Biochemist: Which surface does this 70-residue minibinder cover on the SAV-6107-like HEPN domain-containing protein from Gemmatimonadota?

The target is MPSKSAPRPPAPSDHPVRDAADALCRAAQESSHQHDRLARVLKHGLDDLELEGVAEVVDLCDGILVKATARYEMVAADGRARDEAWWRAANALWMAAREYCRRHAQSDAVATRLKKHGTKELSEISVEYELELSARMALRQALAGYLAIRPEAA

The starting binder is MKKKKKESIESIKEAVKLAAEVEGLSKEEIPQLVVELYQETGPKGRVFKEFFELVSEAAESGDDDLDDLF

Predicted starting complex, target first:
């Protein structure tokens, strides 16, 4: 079995930074889609089974987004931009994804701590939720910017 | 109820294909990817566990069953 800490190298690519940016774009799209689905389920008050299933998918997609964000950072570290417009859009997408992933992890940590202690300081979790929502909106804007440059990434 | 569970399983299947793209993995490597995702978080919930079992059964039966899943 392969090591859990050392993933296999990817297949060779003519455009490894572009491929990583496209995968990041798709991961951000899927996270956004599943968060929209979760919001609709919460708004309509549907059954607990549907909510549980959608929440599982959201968690999986956000985990994949973490992986895609880390992969872009690794692949892009030694790259030189040759198409300034594309590079700026890819980097903006990456920065927005990194900030969203950071804020989401922070919100989870605060929520877990509050649940464990049996009392809620609603002001603390409310602030983290608002920062996460702002980061998610910024990510959607960066995603739209990337797709405007490279619609085939959709 | 079964329609809603099927929808979430399809969403997990699409997410796993995306994870394979992120990691640069081929279709043949997807069963191992699913094992690693399962081990990283343990059983997340009922839907992912069901999906994990489907992939495990398909991998034991051969590549044709994997093609049907993905």

Structural biologist: A mostly helical face. The target's Gly53, Val57, Leu60 and Ile64 form a nonpolar strip, bordered by charged residues such as Arg26, Arg37, Glu56 and Lys67. The binder's first helix lies along it, and the start of its third helix meets target Glu56. All structures here are computer models, and all effects on binding are predicted from them, not measured.

Biochemist: Call the best design so far the parent. Where does S8F+T41Q stand against the starting one?

Structural biologist: Ahead in predicted binding, so it becomes the parent. Binder Ser8 hydrogen-bonds to target Arg37 and touches Gly53. Phe8 gives up that bond but spreads across the target's Arg37, Glu50, Gly53, Val54 and Val57, plausibly because glycine leaves room for a ring. In the second helix, Gln41 reaches target Leu60, which Thr41 does not, while binder Glu29 loses its salt bridge to target Arg8. Either change could supply the gain.

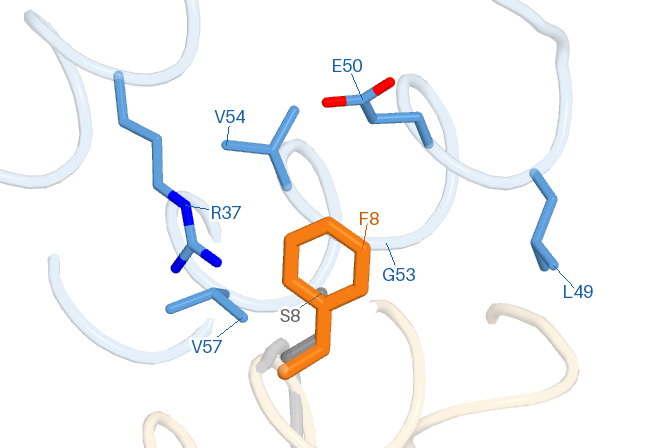
S8F beside target Arg37, Glu50 and Gly53, with the old side chain gray, the new one orange and target residues blue. Here and below, any dashes link polar atoms that lie close in one sampled model; some don't hold up in repeat predictions, and the text doesn't count them.

Biochemist: How does L18T+E40Q change affinity?

Structural biologist: The prediction leaves it about unchanged, so the parent stays. Binder Thr18 keeps Leu18's contacts with target Arg26 and Ala27, loses Ile64 and hydrogen-bonds to Glu30. Binder Gln40 only grazes target Lys67, where Glu40 makes a salt bridge. Gains and losses may cancel.

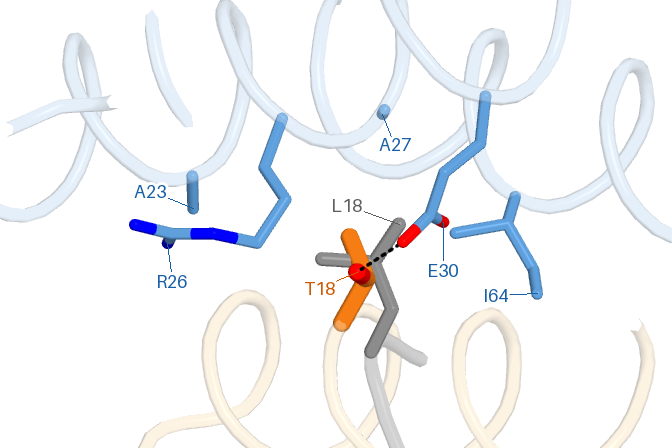
L18T near target Arg26, Ala27, Glu30 and Ile64.

Biochemist: Should I expect V16L to boost binding?

Structural biologist: No, expect a steep decline. Neither valine nor leucine at this first-helix position has a steady target contact, though binder Leu37 comes off target Leu60. The larger side chain may disturb the binder's own packing.

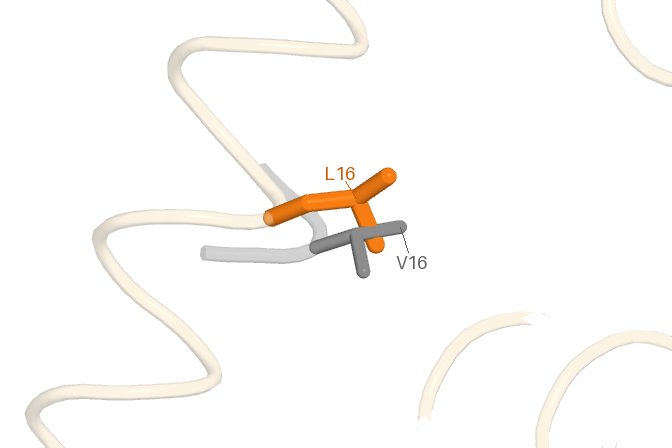
V16L, with no target residue close enough to draw.

Biochemist: What is the expected outcome of V16D+V22F?

Structural biologist: Likely severely impaired. Binder Val22 sits against target Lys67 and Ala68 in the parent, but this design has no reliable placement, so its contacts are unknown. A charge at 16 could upset the fold, or a ring at 22 could crowd the target.

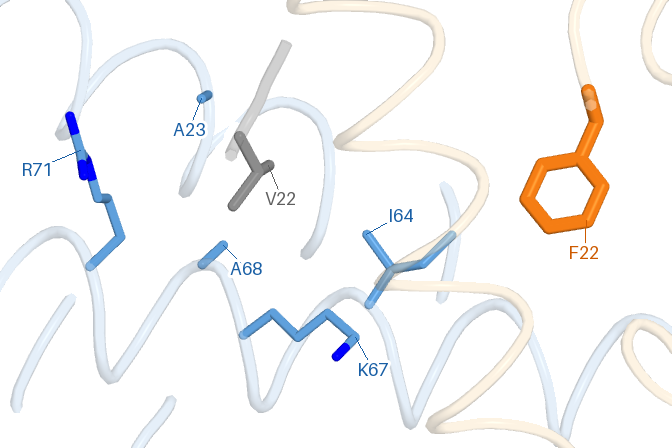
V22F overlaid on the parent's pose, near target Lys67, Ala68 and Arg71.

Biochemist: Would F8L+F48L be a step backward?

Structural biologist: No, the prediction is more like standing still, and the parent stays. Binder Leu8 keeps only target Gly53 and Val54 from the ring's broad footprint. Leu48, in the binder's third helix, retains Phe48's backbone hydrogen bond to target Glu56. Neither ring seems essential in this setting.

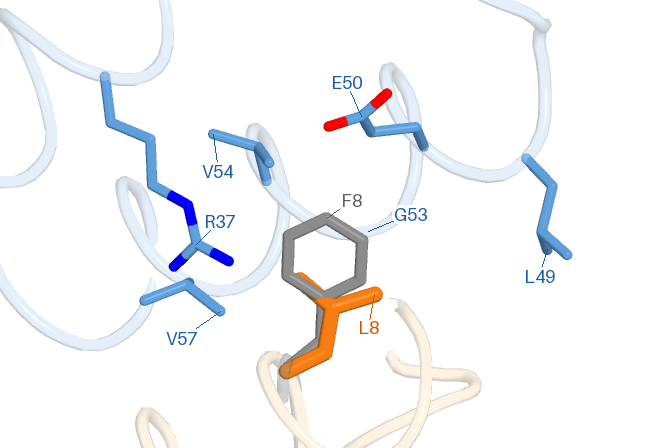
F8L near target Arg37, Gly53 and Val54.

Biochemist: Where does I12F stand relative to the parent?

Structural biologist: Ahead, by prediction, and it is carried forward. Binder Ile12 touches only target Leu60, whereas Phe12 covers Glu56, Val57 and Leu60. Binder Val47 also settles against target Glu52 and Gly53, although Phe8 loses target Val57. The larger ring probably buries more of the nonpolar strip.

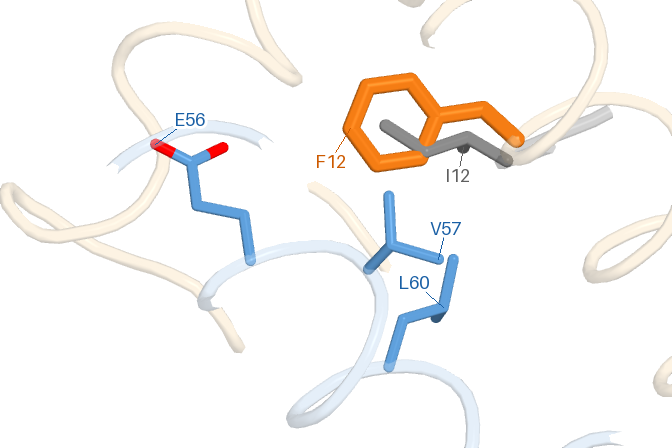
I12F beside target Glu56, Val57 and Leu60.

Biochemist: What does E14K do to affinity?

Structural biologist: It probably leaves it unchanged in the model, so Glu14 stays. That first-helix glutamate has no steady target contact, while Lys14 lies against target Glu30 and forms a salt bridge. An exposed ion pair may barely repay the cost of displacing water.

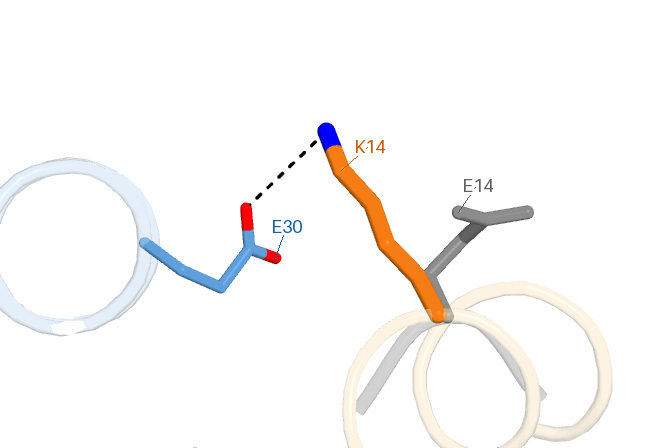
E14K beside target Glu30.

Biochemist: Should I expect a boost from F48I?

Structural biologist: No, expect a decline. Binder Ile48 keeps the backbone bond to target Glu56 but loses the contact with Leu60 that Phe48 makes in this parent. Binder Val47 also leaves target Glu52. Since leucine was tolerated in the earlier pair, isoleucine's branching near the backbone, or the arrival of Phe12, may matter.

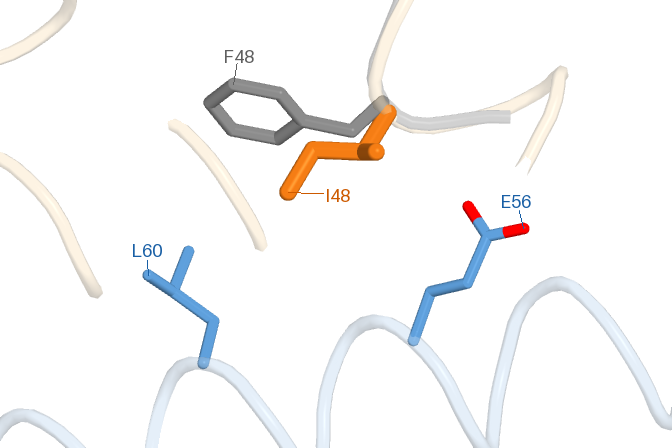
F48I near target Glu56 and Leu60.

Biochemist: Give me the expected outcome of K44N.

Structural biologist: Likely comparable to the parent, which stays. Lys44, in a binder loop, merely brushes target Glu56 and Asp59, and Asn44 brushes Glu56. There seems little interaction to lose.

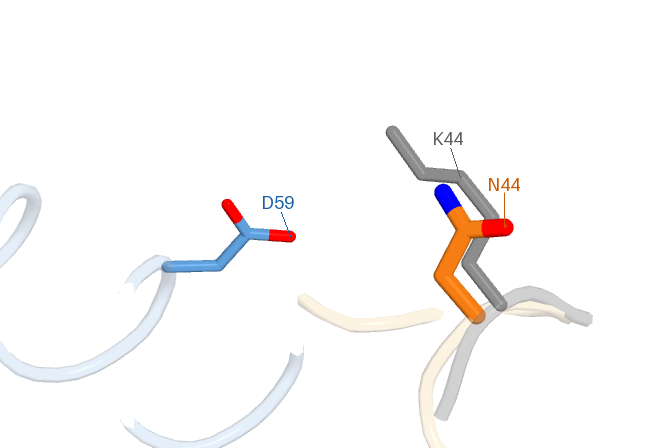
K44N near target Asp59.

Biochemist: Would E29D set the binder back?

Structural biologist: No, it is predicted to hold level, and is not kept. Glu29, in the binder's second helix, only skims Arg8 in a target loop, and the shorter aspartate makes no steady contact.

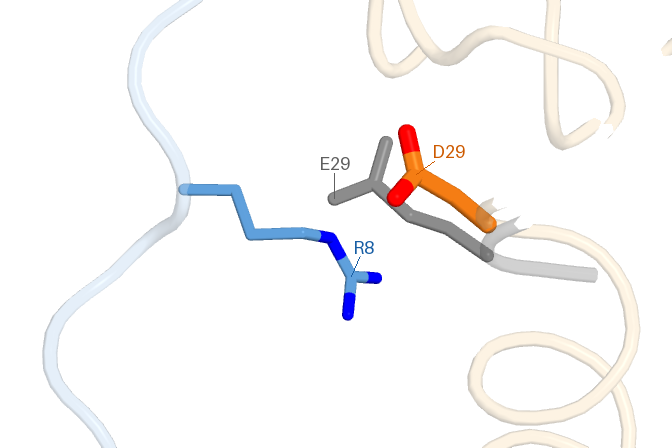
E29D near target Arg8.

Biochemist: Where does E21P stand?

Structural biologist: Far behind the parent in predicted binding. Binder Glu21 rests on target Ala23 and Arg26 and forms a salt bridge with the arginine. With proline, no dependable pose emerges. It removes the charge and lacks the backbone NH a helix needs, so either could be responsible.

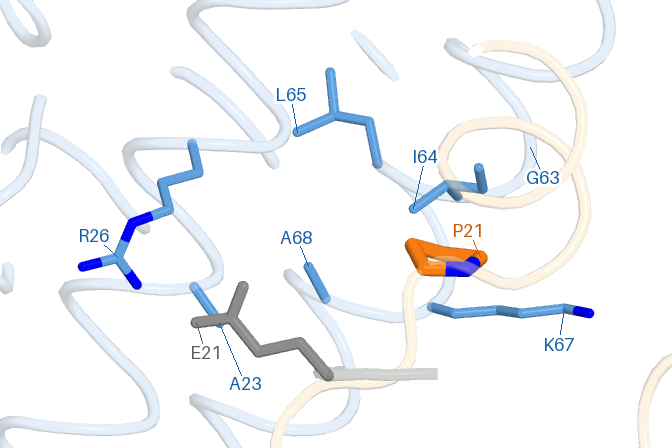
E21P overlaid on the parent's pose, near target Ala23 and Arg26.

Biochemist: How does V22Q+F48K affect affinity?

Structural biologist: The prediction lowers it sharply. Binder Gln22 keeps target Ala68 but loses Lys67, and neighboring Glu21 no longer nestles against target Ala23 and Arg26. Binder Lys48 keeps the backbone bond and leans on target Glu56, leaving Leu60. Both changes replace nonpolar side chains with polar ones, and their effects cannot be separated.

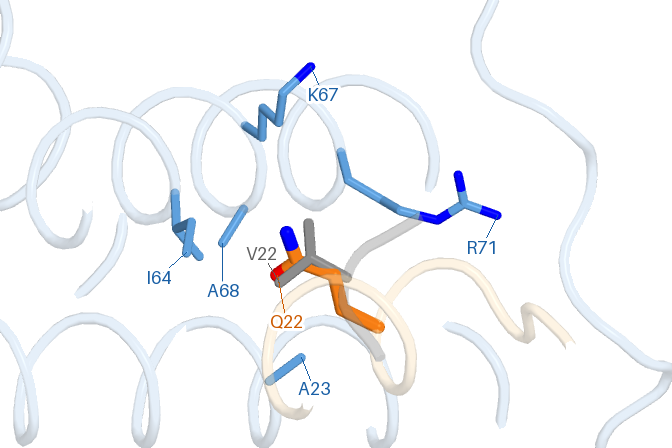
V22Q near target Lys67, Ala68 and Arg71.

Biochemist: Should I expect E29Q to help binding?

Structural biologist: No, expect no real change, so the parent stays. Binder Gln29 loses the faint touch on target Arg8. Together with the aspartate result, this suggests that neither length nor charge matters much here.

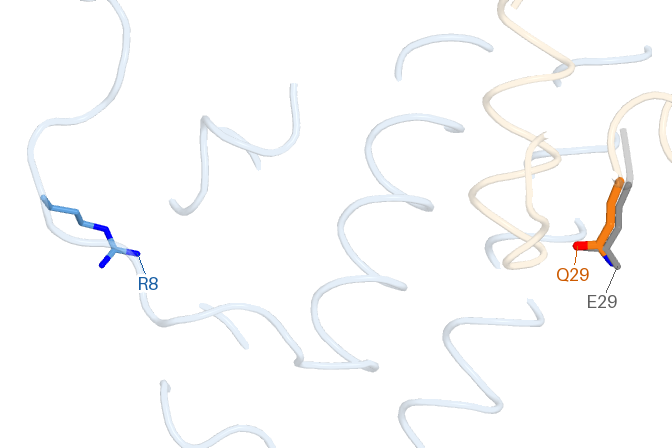
E29Q near target Arg8.

Biochemist: What is the expected outcome of K13A+L18I?

Structural biologist: Likely improved, and this design becomes the parent. Binder Ile18 keeps target Arg26 and Ala27 and trades Ile64 for Glu30. Binder Val22 gains target Arg71, though binder Glu14 now sits near the like charge of target Glu30. Binder position 13 has no steady target contact before or after, but alanine may stabilize the helix. Neither change can take the credit alone.

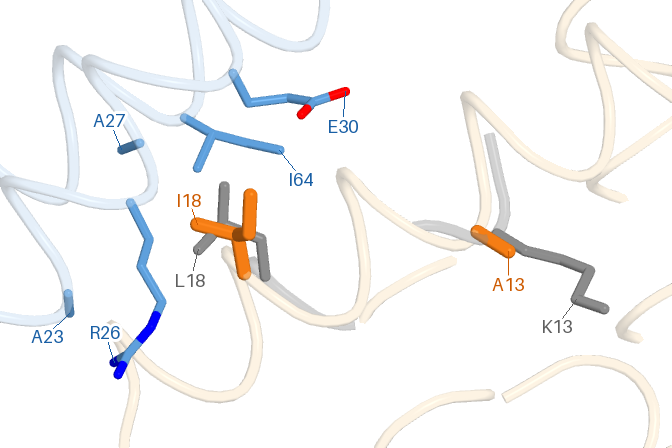
K13A+L18I, with target Arg26, Ala27, Glu30 and Ile64.

Biochemist: Would A15S+A19V be a step backward?

Structural biologist: Yes, predicted binding worsens greatly. Binder position 15 still touches target Leu60, position 19 still touches target Ile64, and binder Ile18 even gains that isoleucine. The contacts do not explain the drop. Perhaps a hydroxyl or extra bulk fits poorly where the helices meet, and both replacements favor a helix less than alanine does.

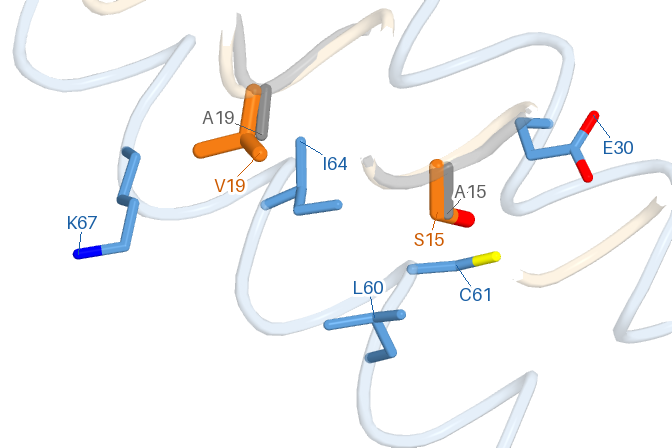
A15S+A19V beside target Leu60 and Ile64.

Biochemist: Where does V22Q+F48W stand against the parent?

Structural biologist: Behind it, by prediction. Binder Gln22 keeps target Ala68, gains Ala23 and hydrogen-bonds to the backbone of Ile64, but loses Lys67 and Arg71. Binder Trp48 keeps its backbone bond while shifting its packing from target Leu60 to Glu56, and binder Arg46 and Val47 lose their backbone bonds to that glutamate. New bonds, from binder Gly45 to target Glu56 and binder Glu23 to target Arg8, apparently do not compensate.

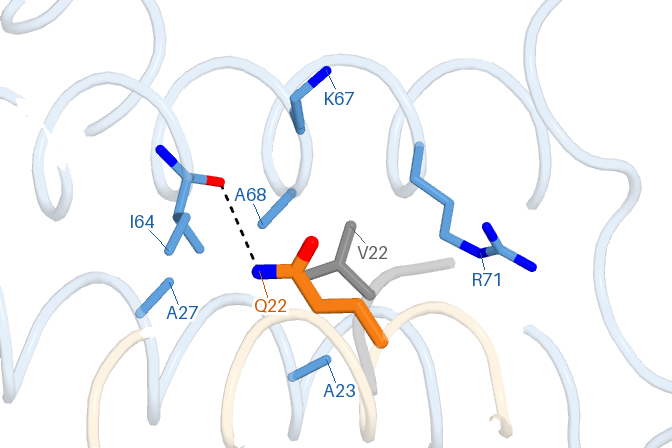
V22Q near target Ala23, Ile64 and Ala68.

Biochemist: How does F12R+G24T change affinity?

Structural biologist: It probably lowers it greatly, and the model finds no convincing pose. In the parent, binder Phe12 covers target Glu56, Val57 and Leu60, while Gly24, in a binder loop, just grazes target Ala11. Arginine could bury a charge on the strip, or threonine could strain a turn suited to glycine.

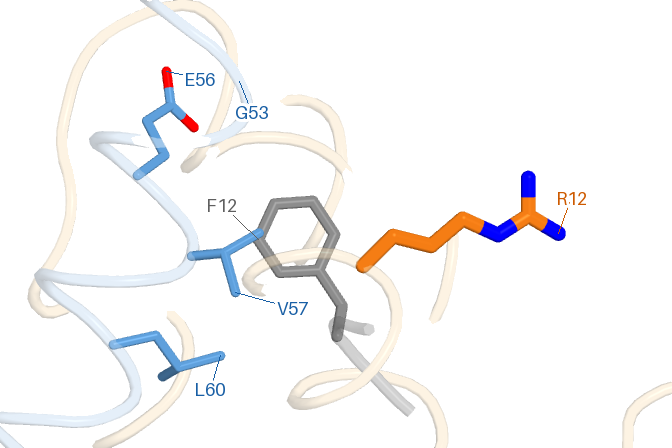
F12R overlaid on the parent's pose, near target Glu56, Val57 and Leu60.

Biochemist: Which design comes out best overall?

Structural biologist: The one carrying S8F+I12F+K13A+L18I+T41Q. It is predicted to bind far better than the start, with a confidently modelled interface.

Its sequence is MKKKKKEFIESFAEAVKIAAEVEGLSKEEIPQLVVELYQEQGPKGRVFKEFFELVSEAAESGDDDLDDLF

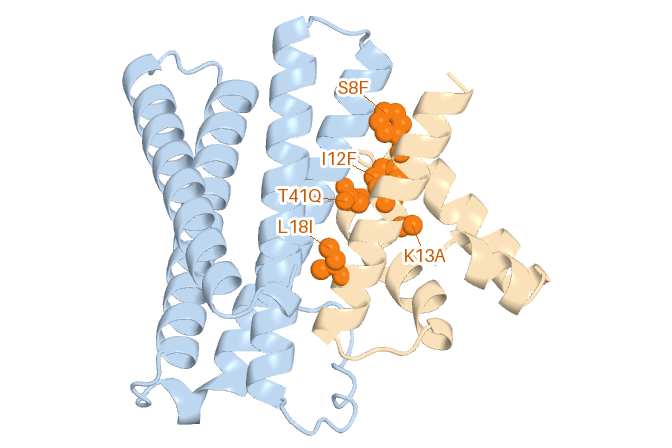
The final complex, with the target pale blue, the binder pale orange and the changed side chains as orange spheres.

Biochemist: So what does this target want from a binder?

Structural biologist: The predictions favor nonpolar cover along its strip. On the binder, that means phenylalanine at 12 over target Val57 and Leu60, the best-isolated gain, and a sizable hydrophobic residue at 8 over target Gly53. Phe48 is favored beside target Leu60, with the backbone of binder residues 46 to 48 bonding to target Glu56. Further along, the best design has small alanines at 15 and 19 and compact, branched Ile18 and Val22, though those preferences rest on paired changes.

Around the edge, it keeps salt bridges from binder Lys4, Glu21, Glu40 and Arg46 to target Glu50, Arg26, Lys67 and Glu52, respectively. Adjusting charge at binder positions 14, 29 or 44 makes little predicted difference. The models argue against proline at 21, isoleucine at 48 and replacing Val16, even though it makes no steady target contact. More tentatively, they disfavor polar or charged replacements at 12, 15, 22 and 48.